# Substitutions in a nanobody designed against an HU family DNA-binding protein

Target, HU family DNA-binding protein: MSEAADPGDELADQVSRTTGLTPEDARRVVADVLAYFTETTEEYVRRRHRELQTYGVRNDEIFARLGTELRHRPVRSPALSARQLRRIVYG

Starting nanobody (the binder), numbered sequentially along the chain: EVQLVESGGGLVQPGGSLRLSCAASGRTSNIEYNGWFRQAPGKGRELVASIRASTGKTYYPDSVEGRFTISRDNAKRMVYLQMNSLRAEDTAVYYCAALVPGLFGRATTYWGQGTQVTVSS

Predicted complex (target, then binder):
């Protein structure tokens, strides 16, 4: 019996066909949407902190920006203070 | 997708200067940060300069502060690294990088192929 195609690839193909996006753009859109729904708030905070810290952004600025980002995500996230965000990253 | 291509690497004497260039192509309108990183043999990749696209704010680690300058030319889609007062310890492969936001805060870093800088007497 042959295995079905990866469900994410099938979804990307559908997005490409119905929207006219290139296959590469459709794959990026699908990957972003799937990651958003599977990533917990704590995982988001840790990932985003690493991304900004890699470019030299200091923690005070990172946590201020994370607070703003969490308030504006499409699915409501808990409001977190800078101290709560620091605890997520550092323990 | 974003493609980054570095140029300007080479051999230079200690105390010399070198200017690296990074040409960006593809979907570059939403770059959040540009950065230059370097990697010496047997070491991890480290940041040497970054610039926030929206504000122009720059960052440099202590090891290069005062010697290296990052700049952007938005119209030409270019990022530059001016390296002055070069030292043997600056010898590394230098990579241009761009942090590009995706949907829902899903950012991705795109990397160039790297350009070799060798500082040798």
């Amino acid at each position: 019996m042959s295995e079905a195609a990866d469900p994410g690839d099938e979804l990307a193909d559908q997005v490409s066909r119905t929207t006219g996006l290139t296959p590469e753009d459709a794959r990026r859109v699908v990957a972003d949407v799937l990651a958003y729904f599977t990533e917990t708030t704590e995982e988001y905070v840790r990932r985003r902190h690493r991304e900004l810290q890699t470019y030299g952004v200091r923690n005070d600025e990172i946590f201020a920006r994370l607070g703003t980002e969490l308030r504006h995500r499409p699915v409501r996230s808990p409001a977190l203070s800078a101290r709560q965000l620091r605890r997520i990253v550092y323990g | 997708e974003v493609q980054l291509v570095e140029s300007g690497g080479g051999l230079v004497q200690p105390g010399g200067s070198l200017r690296l260039s990074c040409a960006a192509s593809g979907r570059t309108s939403n770059i959040e940060y540009n950065g230059w990183f370097r990697q010496a043999p047997g070491k991890g990749r480290e940041l040497v300069a970054s610039i926030r696209a929206s504000t122009g704010k720059t960052y440099y680690p202590d090891s290069v502060e005062g010697r290296f300058t990052i700049s952007r030319d938005n119209a030409k889609r270019m990022v530059y690294l001016q390296m002055n007062s070069l030292r043997a310890e600056d010898t590394a492969v230098y990579y241009c990088a761009a942090l590009v936001p995706g949907l829902f805060g899903r950012a991705t870093t795109y990397w160039g192929q790297g350009t070799q800088v060798t500082v040798s007497s």

All structures and binding effects described here were predicted by computation, and none was measured.

## The area around target Tyr55

In step 1, p.Ser50Met in the binder's CDR2 was computed to be strongly unfavorable relative to the starting design. Ser50 had rested against target Tyr55 and hydrogen-bonded to its backbone. Methionine is longer and lacks a hydroxyl, so it may have fitted poorly, although the variant could not be placed reliably on the target.

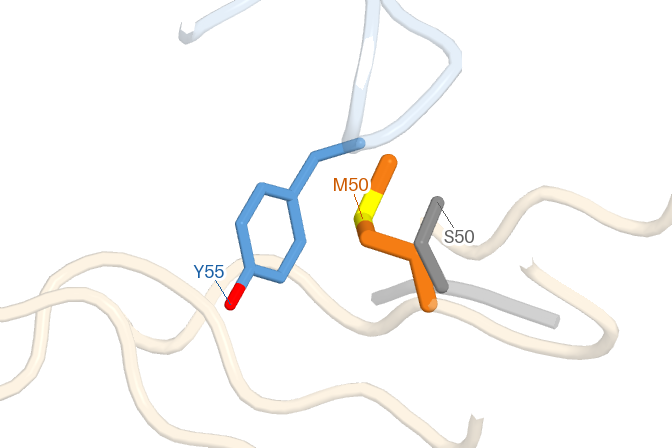
The p.Ser50Met substitution beside target Tyr55, with the old side chain in gray, the new one in orange and target residues in blue. Each close-up shows one of several predicted models, with close polar atoms joined by dashes; the text goes by what most predictions agree on, which may be fewer bonds.

Step 2, p.Ser50Val, also gave a strongly unfavorable prediction. Valine is compact, but it is branched, bulkier than serine and unable to form a side-chain hydrogen bond to target Tyr55. No dependable complex emerged, and the starting design remained the current lead.

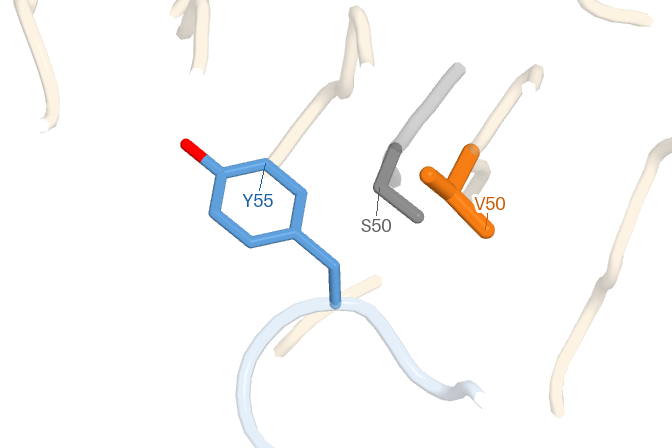
The p.Ser50Val substitution beside target Tyr55.

In step 3, p.Ala97Trp at the base of CDR3 was computed to be unfavorable. Ala97 had only grazed target Tyr55. A large indole ring may have crowded that spot, but the variant's binding geometry was too uncertain to confirm this.

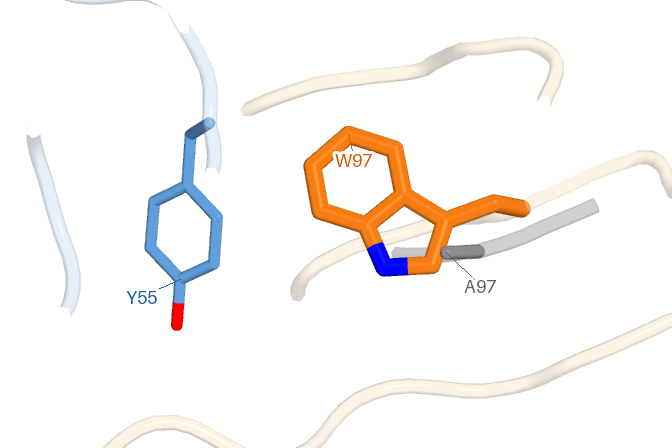
The p.Ala97Trp substitution near target Tyr55.

## CDR3 and the surrounding loops

Step 4 introduced p.Arg106Gln in CDR3, which was computed to be favorable and became the current lead. Arg106 had lain against target Asp32, Ala35 and Arg47, forming a salt bridge with Glu39 but placing its positive charge near that of Arg47. Gln106 retained the contacts with Asp32 and Ala35 and hydrogen-bonded to Glu39. The neutral amide probably suited this patch of mixed charge because it could engage the acid without repelling the arginine.

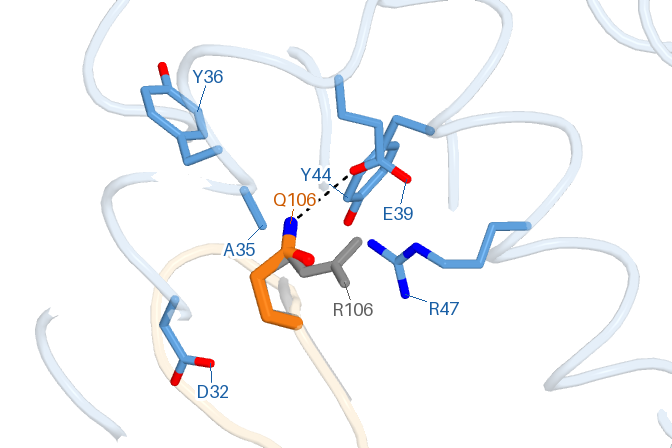
The p.Arg106Gln substitution among target Asp32, Ala35, Tyr36, Glu39, Tyr44 and Arg47.

For p.Leu103Phe in CDR3, step 5, the computed effect was neutral, and leucine was retained. Both residues contacted target Val29 and hydrogen-bonded through their backbone to target Asp32, although phenylalanine no longer packed against Asp32. Either hydrophobic side chain appeared adequate on this helical surface.

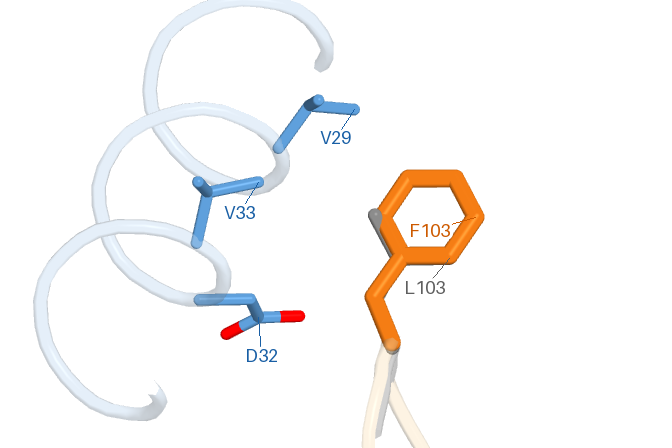
The p.Leu103Phe substitution with target Val29, Asp32 and Val33.

In step 6, p.Lys57Arg in CDR2 made no appreciable computed difference and was not kept. Arginine reproduced the salt bridge from lysine to target Glu61, as might be expected when one long, positively charged side chain replaces another.

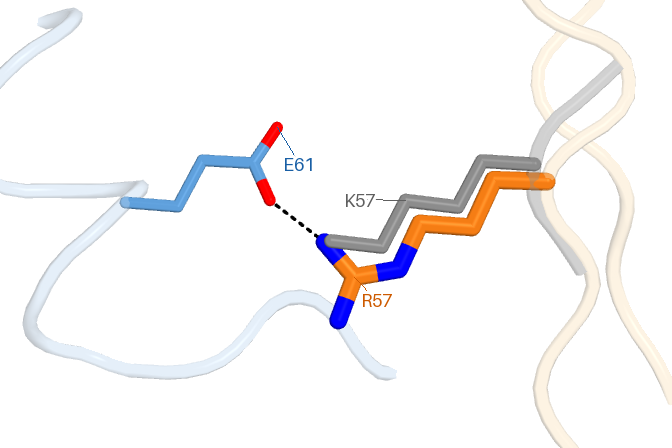
The p.Lys57Arg substitution beside target Glu61.

Step 7, p.Gly105Trp in CDR3, was computed to be neutral. Tryptophan preserved glycine's backbone hydrogen bond to target Arg47 and added packing against target Tyr44, Arg48 and Glu69. Elsewhere, binder Arg52 settled against target Arg65, binder Glu32 came near the like-charged target Glu69, and binder Phe104 lost its backbone hydrogen bond to target Arg73. These changes may have offset one another, and the current lead kept its glycine.

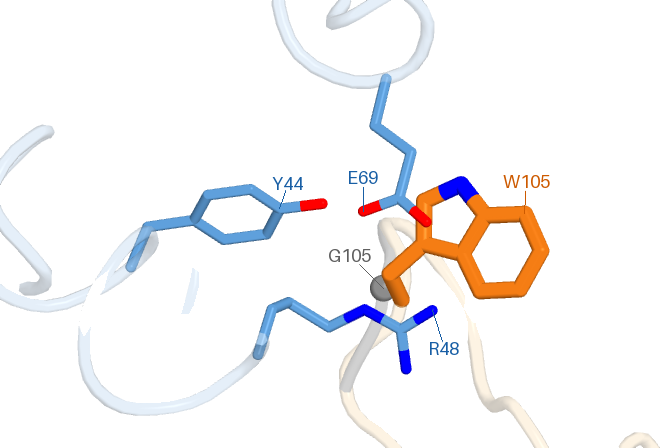
The p.Gly105Trp substitution with target Tyr44, Arg48 and Glu69.

The CDR1 substitution p.Asn34Ser, step 8, was likewise neutral by computation. Both small polar residues had only marginal contact with target Tyr55. Binder Arg52 gained packing against target Arg65, and binder Leu99 gained a backbone hydrogen bond to Tyr55, but these additions brought no clear benefit and the variant was set aside.

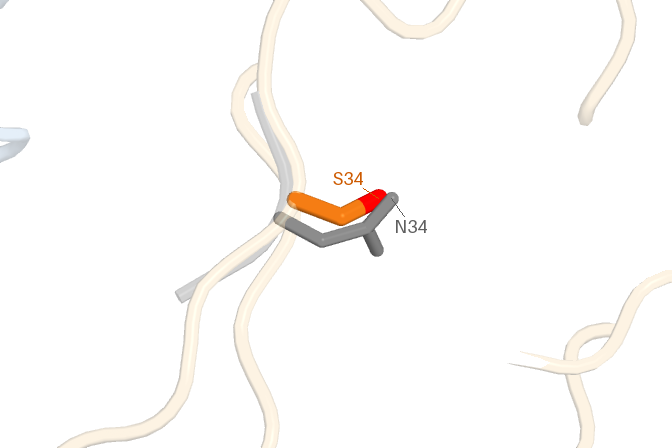
The p.Asn34Ser substitution, with no target residue near enough to be drawn.

## The Tyr55 area and CDR3

In step 9, p.Tyr33Lys/p.Ser50Ala, spanning CDR1 and CDR2, was computed to be strongly unfavorable. Binder Tyr33 had lain against target Tyr55 and Val57 and hydrogen-bonded to target Arg65. Lysine replaced that ring with a positive charge in the arginine's neighborhood, while alanine removed the hydroxyl of Ser50. The complex could not be modelled with confidence, and the two effects could not be separated.

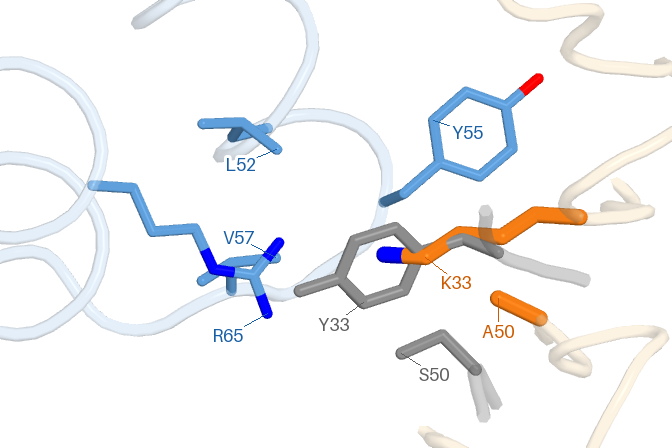
The p.Tyr33Lys/p.Ser50Ala substitutions with target Leu52, Tyr55, Val57 and Arg65.

Step 10 combined p.Gly105Tyr/p.Thr109Glu in CDR3; the pair was computed to be favorable, and both entered the current lead. Tyr105 kept the backbone hydrogen bond to target Arg47 and laid its ring against target Tyr44, Arg48 and Glu69. At binder position 109, a hydrogen bond to target Tyr55 gave way to a salt bridge with target Arg50. Binder Leu99 also gained contact with target Glu51, while binder Tyr110 lost its hydrogen bond to target Arg28. Neither substitution was tested alone, and tryptophan had made similar contacts at position 105 without benefit, so the gain could not be assigned to either one.

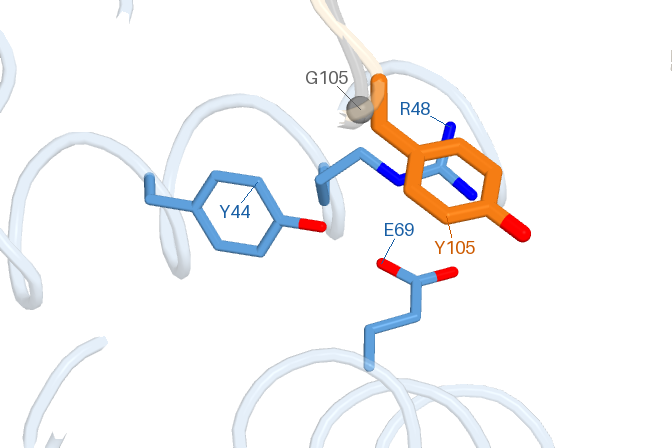
The p.Gly105Tyr substitution with target Tyr44, Arg48 and Glu69.

A strongly unfavorable effect was computed for p.Ser50Asn in step 11. Asparagine still contacted target Tyr55 and hydrogen-bonded to its backbone, but binder Lys57 lost its salt bridge with target Glu61. Hydrogen bonding at position 50 was therefore not sufficient, and the larger side chain may have disturbed the seating of CDR2.

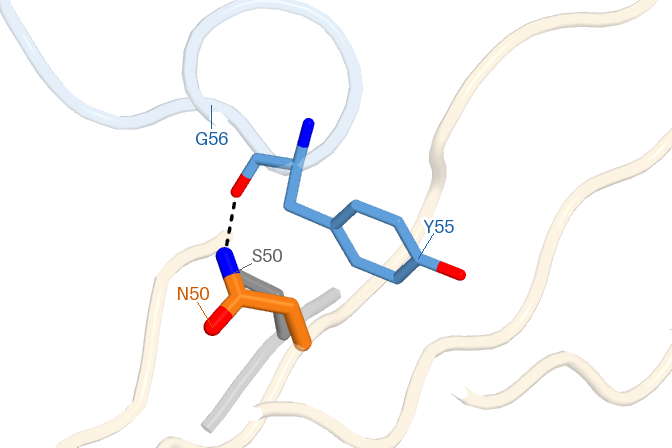
The p.Ser50Asn substitution beside target Tyr55 and Gly56.

## The CDR2 face

In step 12, p.Gly56Asp was computed to be neutral and was not adopted. Neither residue at this binder position made a consistent contact with the target, so the added negative charge apparently had little to act on.

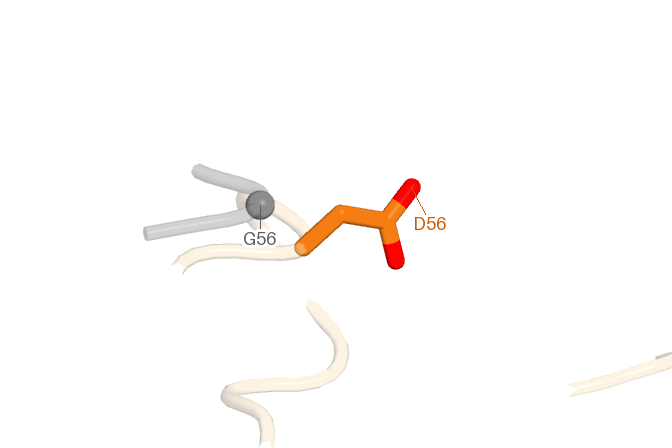
The p.Gly56Asp substitution, with no target residue near enough to be drawn.

Step 13, the charge reversal p.Arg52Glu, left the prediction essentially unchanged. Binder Arg52 had formed a salt bridge with target Glu61 while lying against the like-charged target Arg65. Glutamate instead paired with Arg65 and sat near Glu61. Each charge thus met both attraction and repulsion, which plausibly explained the tie, and arginine stayed.

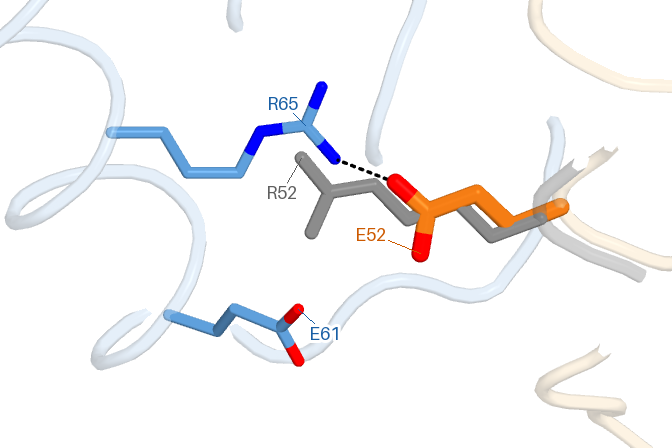
The p.Arg52Glu substitution with target Glu61 and Arg65.

With p.Ser50Tyr in step 14, the computed outcome was strongly unfavorable. The contact with target Tyr55 and the hydrogen bond to its backbone persisted. However, binder Glu32 lost its salt bridges with target Arg48 and Arg65, and binder Tyr33 lost contact with target Val57. Accommodating the ring appeared to come at the expense of the CDR1 interactions.

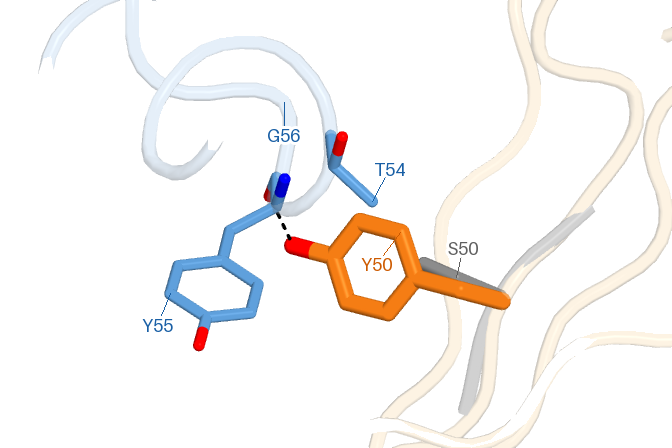
The p.Ser50Tyr substitution with target Thr54, Tyr55 and Gly56, shown with the old binder laid onto the new pose.

In step 15, p.Arg52Tyr was computed to be neutral and was not carried forward. Tyrosine still lay against target Arg65, but gave up both the salt bridge with target Glu61 and the repulsion from Arg65. Together with the glutamate variant, this suggested that charge at binder position 52 contributed little overall.

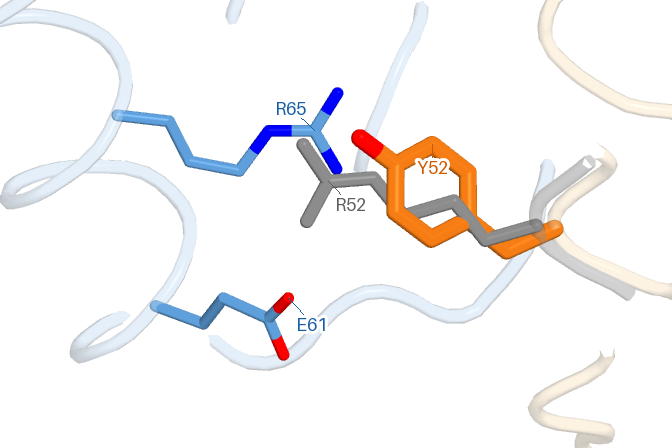
The p.Arg52Tyr substitution with target Glu61 and Arg65.

## Contacts across the CDR loops

Step 16 tested p.Pro101Leu in CDR3, which was computed to be favorable and was incorporated into the current lead. Proline had made no consistent target contact, and leucine only brushed target Arg48, so direct contacts did not explain the gain. Releasing proline's backbone constraint may have helped the loop settle.

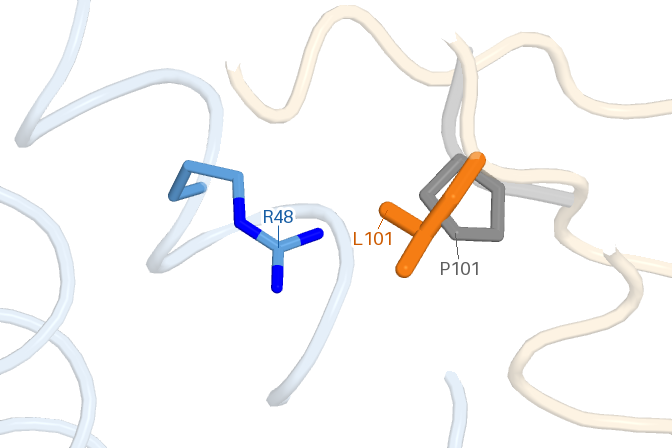
The p.Pro101Leu substitution near target Arg48.

In step 17, p.Ser50Phe in CDR2 was strongly unfavorable by computation, and no reliable binding arrangement was found. The bulky ring replaced the small serine that had fitted against target Tyr55. As with the other enlargements at this position, limited room was a plausible cause.

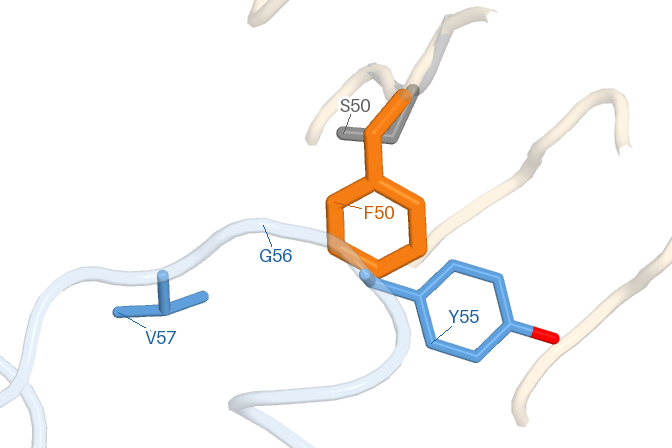
The p.Ser50Phe substitution with target Tyr55, Gly56 and Val57, shown with the variant laid onto the earlier design's pose.

For step 18, p.Arg27Gly in CDR1, the computed effect was negligible, and the current lead was unchanged. Arg27 had rested against target Asp25 and formed a salt bridge with it, whereas glycine made no lasting contact. This ion pair appeared dispensable, perhaps because water competes well for such charges.

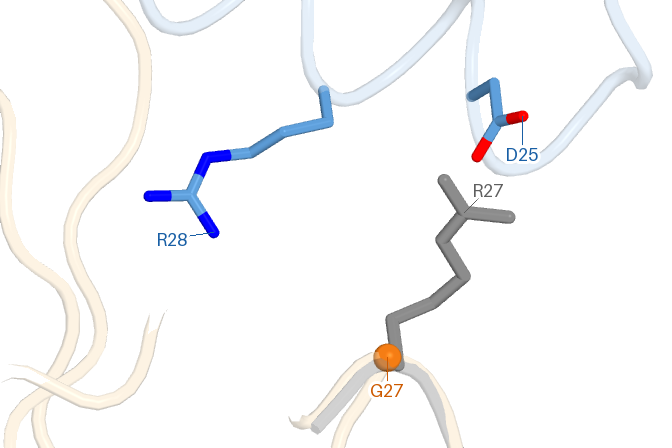
The p.Arg27Gly substitution with target Asp25 and Arg28.

In step 19, p.Tyr33Arg/p.Gly35Arg in CDR1 was computed to be strongly unfavorable. Binder Tyr33 had contacted target Leu52, Tyr55 and Val57 and hydrogen-bonded to target Arg65, while binder Gly35 had lain just within reach of Tyr55. Long, positive side chains probably suited this largely nonpolar patch beside an arginine poorly. The variant's placement was uncertain, however, and neither substitution was examined alone.

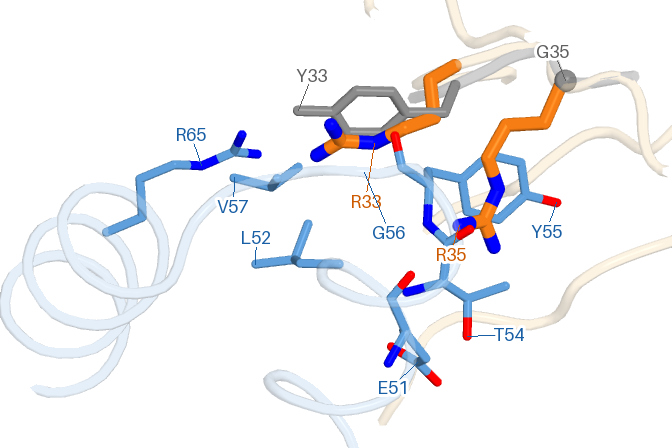
The p.Tyr33Arg/p.Gly35Arg substitutions near target Leu52, Tyr55, Val57 and Arg65, shown with the variant laid onto the earlier design's pose.

## The interface as a whole

The best design overall came from step 16 and carried p.Pro101Leu/p.Gly105Tyr/p.Arg106Gln/p.Thr109Glu, all in CDR3. It was computed to be far more favorable than the starting design, with moderate confidence in its predicted interface.

Its sequence was: EVQLVESGGGLVQPGGSLRLSCAASGRTSNIEYNGWFRQAPGKGRELVASIRASTGKTYYPDSVEGRFTISRDNAKRMVYLQMNSLRAEDTAVYYCAALVLGLFYQATEYWGQGTQVTVSS

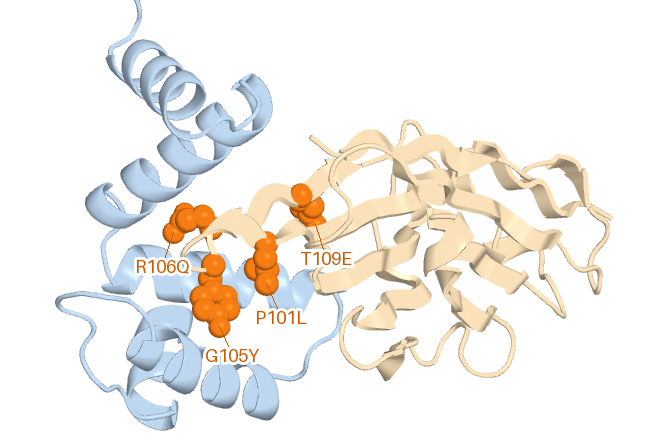
The whole final complex, with the target in pale blue, the binder in pale orange and side chains that differ from the start as orange spheres.

The predictions favored a close fit around target Tyr55, made by binder Tyr33, Ser50 and Leu99 together with framework Phe37 and Leu47. Position 50 appeared to need a small side chain, and only serine was supported: every larger replacement was strongly unfavorable, and alanine was tried only in an unfavorable pair. Tyrosine remained the supported choice at position 33, where it combined nonpolar packing with a hydrogen bond to target Arg65. Neighboring binder Glu32 paired with target Arg48 and Arg65, although it was never varied.

In CDR3, the predictions accepted leucine or phenylalanine at position 103 against target Val29, while the unvaried Phe104 contacted target Val33, Tyr36 and Pro74. They favored neutral, polar glutamine over arginine at position 106, near target Glu39 and Arg47, and leucine over proline at position 101. Tyr105 and Glu109 were supported only together, and the salt bridge from Glu109 to target Arg50 was not evident in the final model.

Binder positions 27, 34, 52 and 56 tolerated the changes tried, and position 57 accepted either lysine or arginine opposite target Glu61. Above all, the predictions argued against added bulk at position 50, tryptophan at position 97, and combinations that put a positive charge in place of Tyr33.